Client: The target is a DNA repair protein, MmcB-related, from Pseudomonadota, possibly just one domain: MPGQLLARGVCRHLASQGFAVIEEFTPERGKRVDVMALGPNGEIWVVECKSSRADFMTDGKWRGYLEWCDRYFWAVDQDFPTDLLPDGTGLIIADAYDAEVLRMAPEEKLPGSRRNALIRKFAAQAARRLQLLRDPDFGLTPY

The starting binder is a nanobody: QVQLQESGGGLVQPGGSLRLSCAASGTTSSTYLDGWYRQAPGKERELVASIIPGGRLKYAESVEGRFTISRDNVKNTLYLQMNSLKPEDTAMYYCRDLLTNSWGQGTQVTVSS

Predicted starting complex, target first:
Amino acid sequence: MPGQLLARGVCRHLASQGFAVIEEFTPERGKRVDVMALGPNGEIWVVECKSSRADFMTDGKWRGYLEWCDRYFWAVDQDFPTDLLPDGTGLIIADAYDAEVLRMAPEEKLPGSRRNALIRKFAAQAARRLQLLRDPDFGLTPY
Amino acid sequence: QVQLQESGGGLVQPGGSLRLSCAASGTTSSTYLDGWYRQAPGKERELVASIIPGGRLKYAESVEGRFTISRDNVKNTLYLQMNSLKPEDTAMYYCRDLLTNSWGQGTQVTVSS
Repeated sequence: MPGQLLARGVCRHLASQGFAVIEEFTPERGKRVDVMALGPNGEIWVVECKSSRADFMTDGKWRGYLEWCDRYFWAVDQDFPTDLLPDGTGLIIADAYDAEVLRMAPEEKLPGSRRNALIRKFAAQAARRLQLLRDPDFGLTPY
Repeated sequence: QVQLQESGGGLVQPGGSLRLSCAASGTTSSTYLDGWYRQAPGKERELVASIIPGGRLKYAESVEGRFTISRDNVKNTLYLQMNSLKPEDTAMYYCRDLLTNSWGQGTQVTVSS
């Protein structure tokens, strides 16, 4: 299943659990995560969607995302070889319509300063996207 | 490790019924019994019925309306009620723990006149 559809199911589920969710989040320049979820108590979850063995096997840099979240999850469909995924991470099963946490990720709490920076980035990126949705021509005017 | 044991297979006439069971045991770790799969001789293993995210049910088109999947999380057991059996349903039937991607040994279902 394409990663964008997995992300939709993940976002539907996490939103129903009280998280604020954003797809294609950028925690720092040159890095992008498939889904970031901000919990009501400031919890930060990152979810990376994998569509195949090849998709996972070509991702050599995923450990670098562990420093940008309290909990790190893989999201996959039921056809994914789940035994391929590292044990020290969470596991979400998803389709385009819903998701379910099969294995809760261990918690590695972020330092407070990094948490605050990520929440500000989340707010800025979400606000920018909402502005572009309301005013699609924003990027076309020099003002 | 989780151990999976399928049971309930056998020889049945066309139009008959069988109820398969899959029991998970051997660990205190979580399991997630996601579905029933089957493999006929010379064919690849195929999905028969599964429980998908949100508790929704998915069936192969060839078994829709005839088979019913259910799960008892207290007993850690997965069931497949098979009605109106056809010769084409003849296969080895397997259950799976999706969390570990582990399979049972299978139970044979044979439908013959």

Where do they meet?

Consultant: On target strands bearing Leu91, Ile93 and Leu102, beside Gln78, Thr82 and the acidic Asp83, Asp95, Asp98 and Glu100. Structures and outcomes alike are computed, not measured. Numbering is sequential along each chain, not an antibody scheme.

Client: Taking the start as the working design, does L98I in CDR3 undermine it?

Consultant: No, it is predicted to keep pace. The binder's Leu98 rests against target Gln78, Thr82, Ile93 and Leu102. Isoleucine retains Gln78, Ile93 and a backbone hydrogen bond to Thr82, apparently enough. Leucine stays.

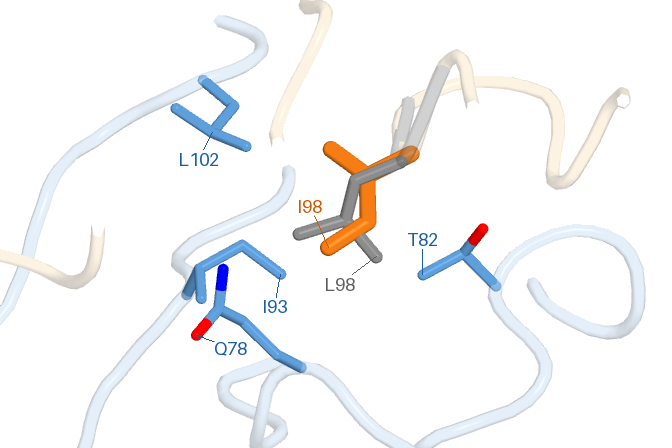
L98I beside target Gln78, Thr82, Ile93 and Leu102, with the old side chain gray, the new orange and the target blue. Here and below, any dashes link polar atoms that lie close in one sampled model; the discussion ignores those that don't recur across predictions.

Client: Is L98V predicted to strengthen or weaken binding?

Consultant: To weaken it greatly, with no reliable bound structure. Valine branches like isoleucine but is one carbon smaller, so it may underfill this partly hydrophobic patch.

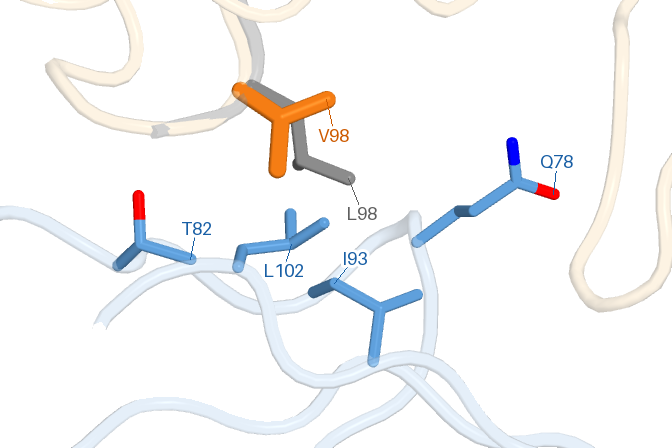
L98V with target Gln78, Thr82, Ile93 and Leu102.

Client: Is Y32K in CDR1 with R96S in CDR3 a gain, a loss or neutral?

Consultant: A large predicted loss, leaving the pose uncertain. The binder's Tyr32 hydrogen-bonds to target Glu100 and lies against Leu102, while its Arg96 bonds to the target's Gln78 backbone. Losing the ring or arginine's reach could be responsible.

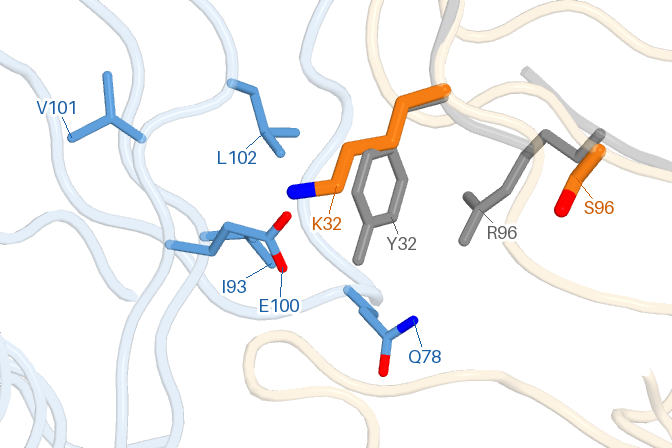
Y32K and R96S laid onto the earlier pose, near target Gln78, Glu100 and Leu102.

Client: Does L98K undermine the working design?

Consultant: Yes, severely in the prediction, and no dependable pose emerges. Lysine brings a charge where leucine meets the target's Ile93 and Leu102, probably a poor match despite the acids nearby.

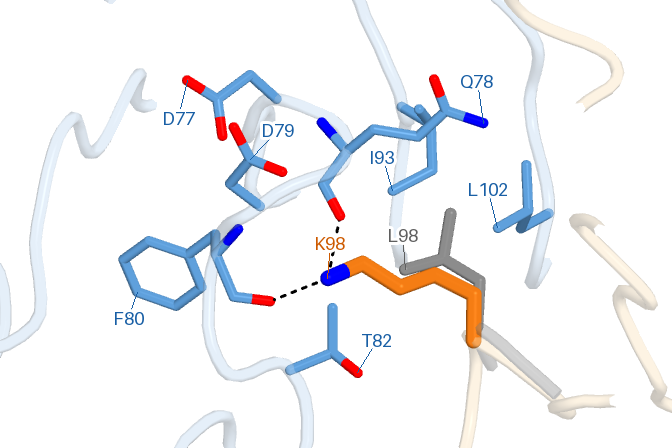
L98K among target Gln78, Thr82, Ile93 and Leu102.

Client: Should S50Q in CDR2 with N101R in CDR3 strengthen or weaken binding?

Consultant: They are predicted to weaken it sharply, with no trustworthy placement. The binder's Ser50 only grazes target Gln78, while its Asn101 hydrogen-bonds to target Asp83. Arginine complements that charge, but either longer side chain might fit badly.

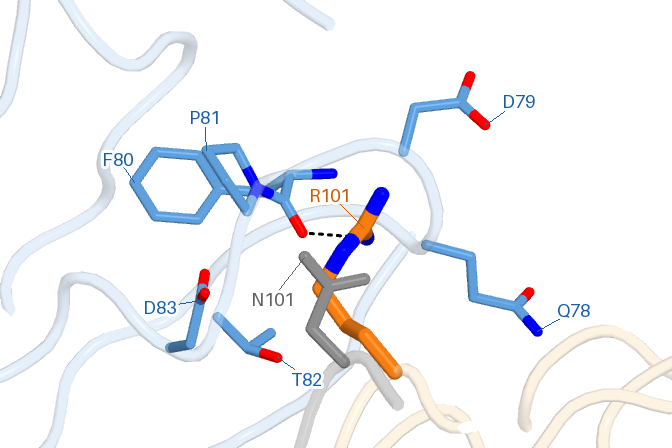
N101R near target Pro81, Thr82 and Asp83.

Client: How would you label P53I in CDR2 with L99I in CDR3?

Consultant: A predicted gain, and both enter the working design. The binder's Ile53 keeps proline's contacts with target Ile93, Ala94, Asp98 and Ala99 and adds Asp95. Its backbone and Gly54's now bond to target Glu100, plausibly because replacing proline frees an amide hydrogen.

The binder's Ile99 still touches target Leu102, trades Arg103 for Leu91 and gains a backbone bond to Thr82. Meanwhile, binder Ile51 loses its backbone bond to target Gln78, and binder Leu98 stops packing against Thr82. Neither mutation can take sole credit.

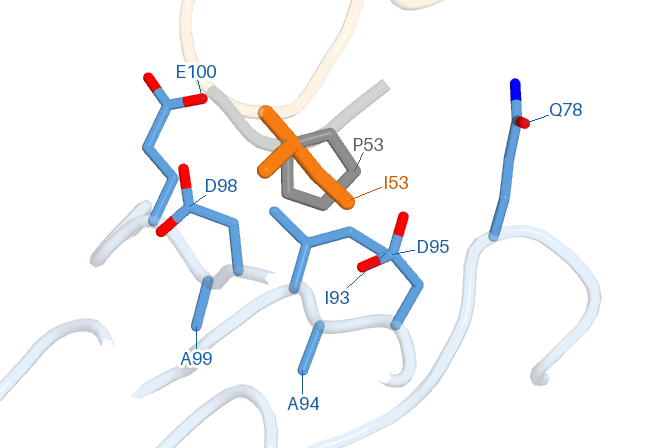
P53I with target Ile93, Ala94, Asp95, Asp98, Ala99 and Glu100.

Client: Does N101L undermine what this working design does well?

Consultant: Yes, the predicted damage is large and the pose unresolved. The binder's Asn101 bonds to target Asp83 and, through its backbone, to Thr82. Leucine is similar in size but has no side-chain hydrogen donor for the aspartate, a likely cost.

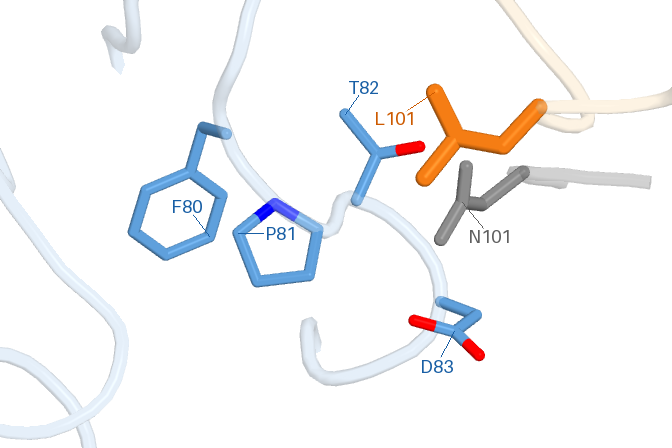
N101L beside target Pro81, Thr82 and Asp83.

Client: Which way do I52Q and G54N, both in CDR2, move predicted binding?

Consultant: Far down, with no credible pose. The binder's Ile52 leans on target Gln78, and its Gly54 backbone bonds to target Glu100. Glutamine may spoil that packing, or asparagine may disturb the loop; the trial cannot separate them.

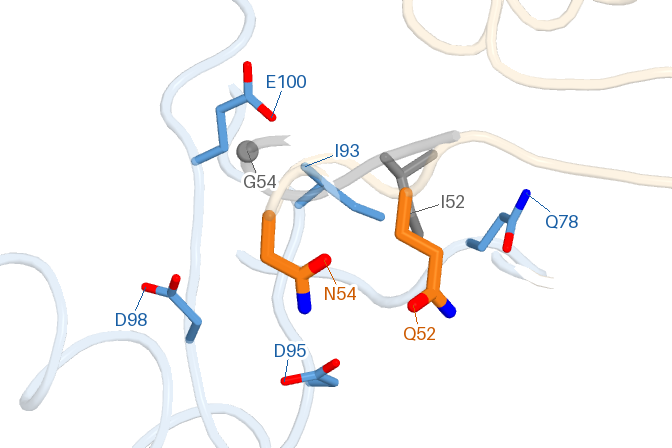
I52Q and G54N laid onto the earlier pose, near target Gln78, Asp98 and Glu100.

Client: Is G54R with N101H a gain, a loss or neutral?

Consultant: A predicted loss. The binder's Arg54 keeps the Glu100 bond, adding a salt bridge to target Asp98 and hydrogen bonds to His13 and the Ala99 backbone. Its Ser50 gains a bond to target Gln78. Its His101 still bonds to target Asp83 and now touches Pro81, but loses the backbone bond to Thr82. The added contacts bring no net benefit.

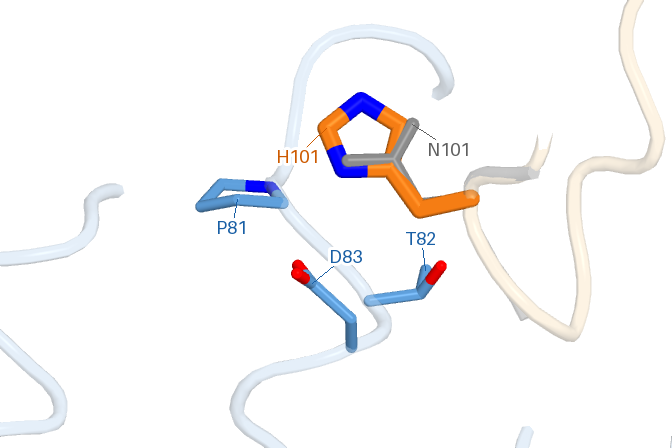
N101H with target Pro81, Thr82 and Asp83.

Client: Does S50Q alone undermine the working design?

Consultant: Yes, by prediction it does. Like serine, glutamine merely brushes target Gln78. Binder Ile51 regains its bond to Gln78, but binder Ile53 loses target Ala99, and binder Gly54 loses Glu100. The extra bulk may shift CDR2.

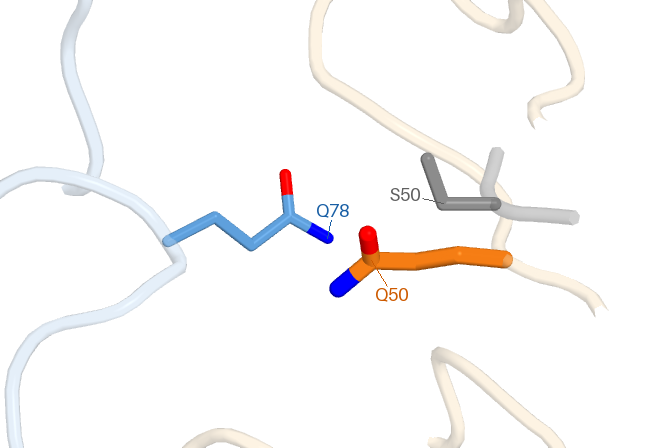
S50Q beside target Gln78.

Client: Are I53V and I99L together expected to strengthen or weaken binding?

Consultant: They are expected to weaken it. The binder's smaller Val53 loses target Ile93, and the backbone bonds from positions 53 and 54 to target Glu100 disappear. Its Leu99 keeps target Thr82 and Leu102 but misses Leu91. Looser hydrophobic packing at either position may be the cause.

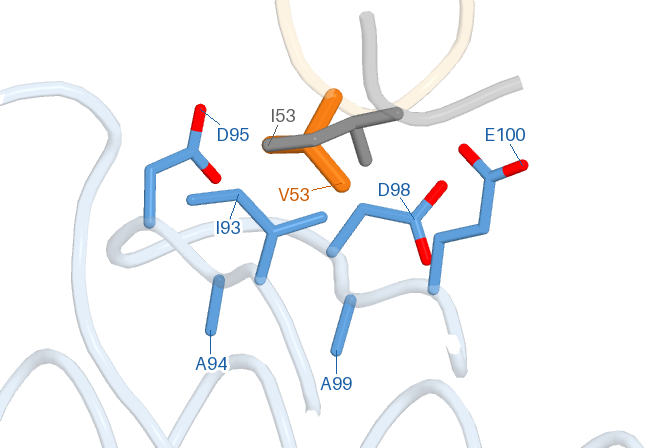
I53V with target Ile93, Ala94, Asp95, Asp98, Ala99 and Glu100.

Client: What label goes on R96S with I99L?

Consultant: A large predicted loss, without a settled pose. Serine is probably too short to replace binder Arg96's bond to the target's Gln78 backbone, and Ile99's contact with target Leu91 is at risk. Both R96S variants fare very poorly, which casts suspicion on it, though neither isolates it.

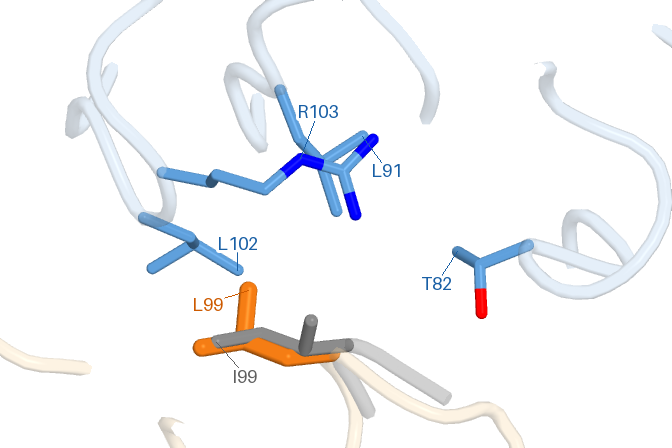
I99L laid onto the earlier pose, near target Thr82, Leu91, Leu102 and Arg103.

Client: Does Y32L with S50N undermine the working design?

Consultant: Yes, heavily in the prediction. The binder's Leu32 still meets target Leu102 but, lacking tyrosine's ring and hydroxyl, loses Glu100. Its Asn50 scarcely reaches target Gln78. Binder Ile51 regains its Gln78 bond, while Gly54 and Asn101 lose their backbone bonds to target Glu100 and Thr82. Either mutation could contribute.

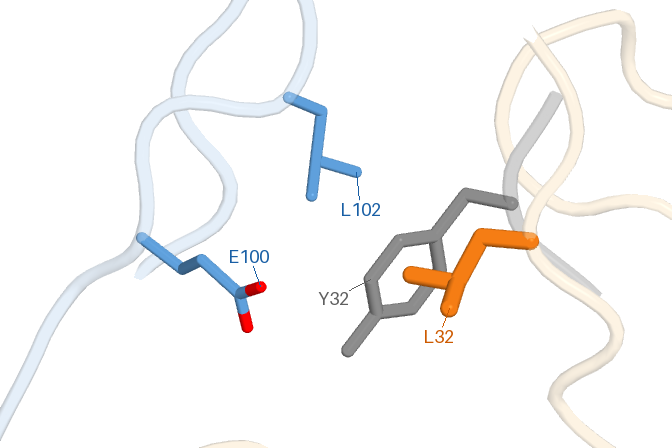
Y32L with target Glu100 and Leu102.

Client: Is G54H predicted to strengthen or weaken binding?

Consultant: To strengthen it, so it joins the working design. The binder's His54 preserves glycine's backbone bond to target Glu100, packs against that residue and hydrogen-bonds to the Ala99 backbone. The polar ring seems to add contact without disturbing existing bonds.

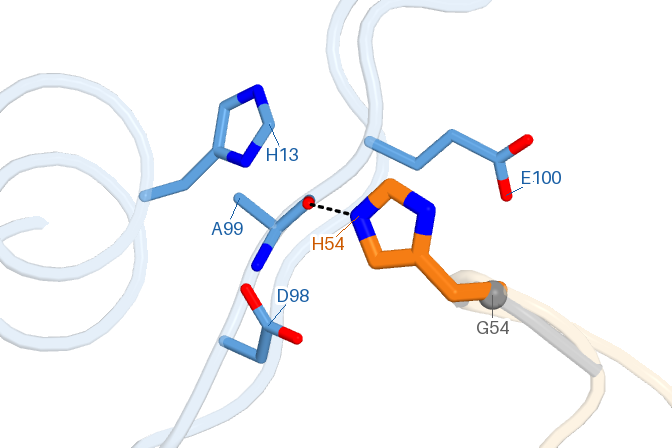
G54H among target His13, Asp98, Ala99 and Glu100.

Client: Is N101H alone a gain, a loss or neutral?

Consultant: A large predicted loss. The binder's His101 keeps asparagine's bonds to target Thr82 and Asp83 and adds packing against Pro81, so the contacts do not explain it. It does suggest that N101H may have hurt the earlier pairing with G54R.

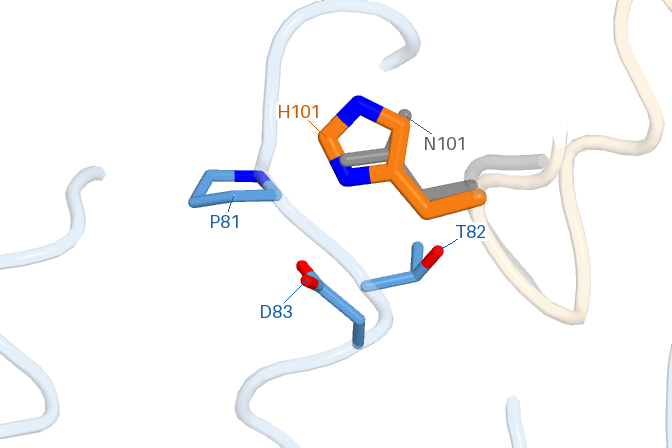
N101H beside target Pro81, Thr82 and Asp83.

Client: Which design comes out best?

Consultant: The one carrying P53I, G54H and L99I. Its interface is confidently modelled, and its predicted binding is far better than the start's: QVQLQESGGGLVQPGGSLRLSCAASGTTSSTYLDGWYRQAPGKERELVASIIIHGRLKYAESVEGRFTISRDNVKNTLYLQMNSLKPEDTAMYYCRDLITNSWGQGTQVTVSS

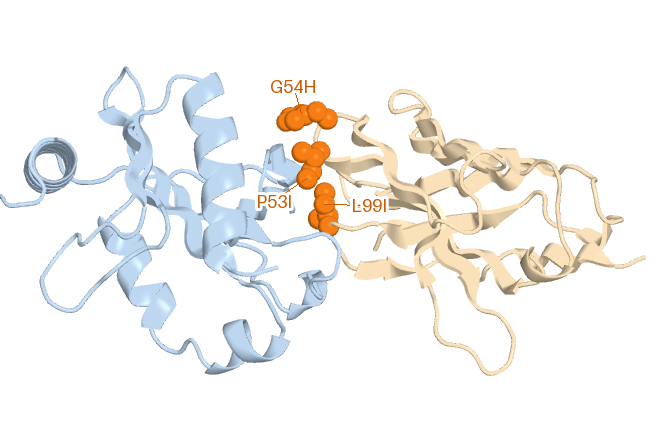
The final complex, with the target pale blue, the binder pale orange and side chains differing from the start as orange spheres.

Client: What does this target want from a binder?

Consultant: The predictions favor hydrophobic side chains on its strands: Ile53 against target Ile93 and Ala94, leucine or isoleucine at 98 against Ile93, and Ile99 against Leu91 and Leu102. The two new isoleucines are supported as a pair.

Around them, the predictions favor well-placed polar partners: Tyr32 and His54 for target Glu100, Asn101 for Asp83 and Arg96 for the Gln78 backbone. Binder Asp34 and Ile52 also meet target Gln78, and binder Arg56 forms a salt bridge with Asp95, though positions 34 and 56 are untested.

They disfavor valine or lysine at binder position 98, glutamine at 50, and leucine or histidine at 101. Replacing Tyr32, Ile52 or Arg96 looks risky, on evidence from paired mutations only. Although the site is acidic, no variant introducing lysine or arginine improves predicted binding, so fit appears to matter more than added charge.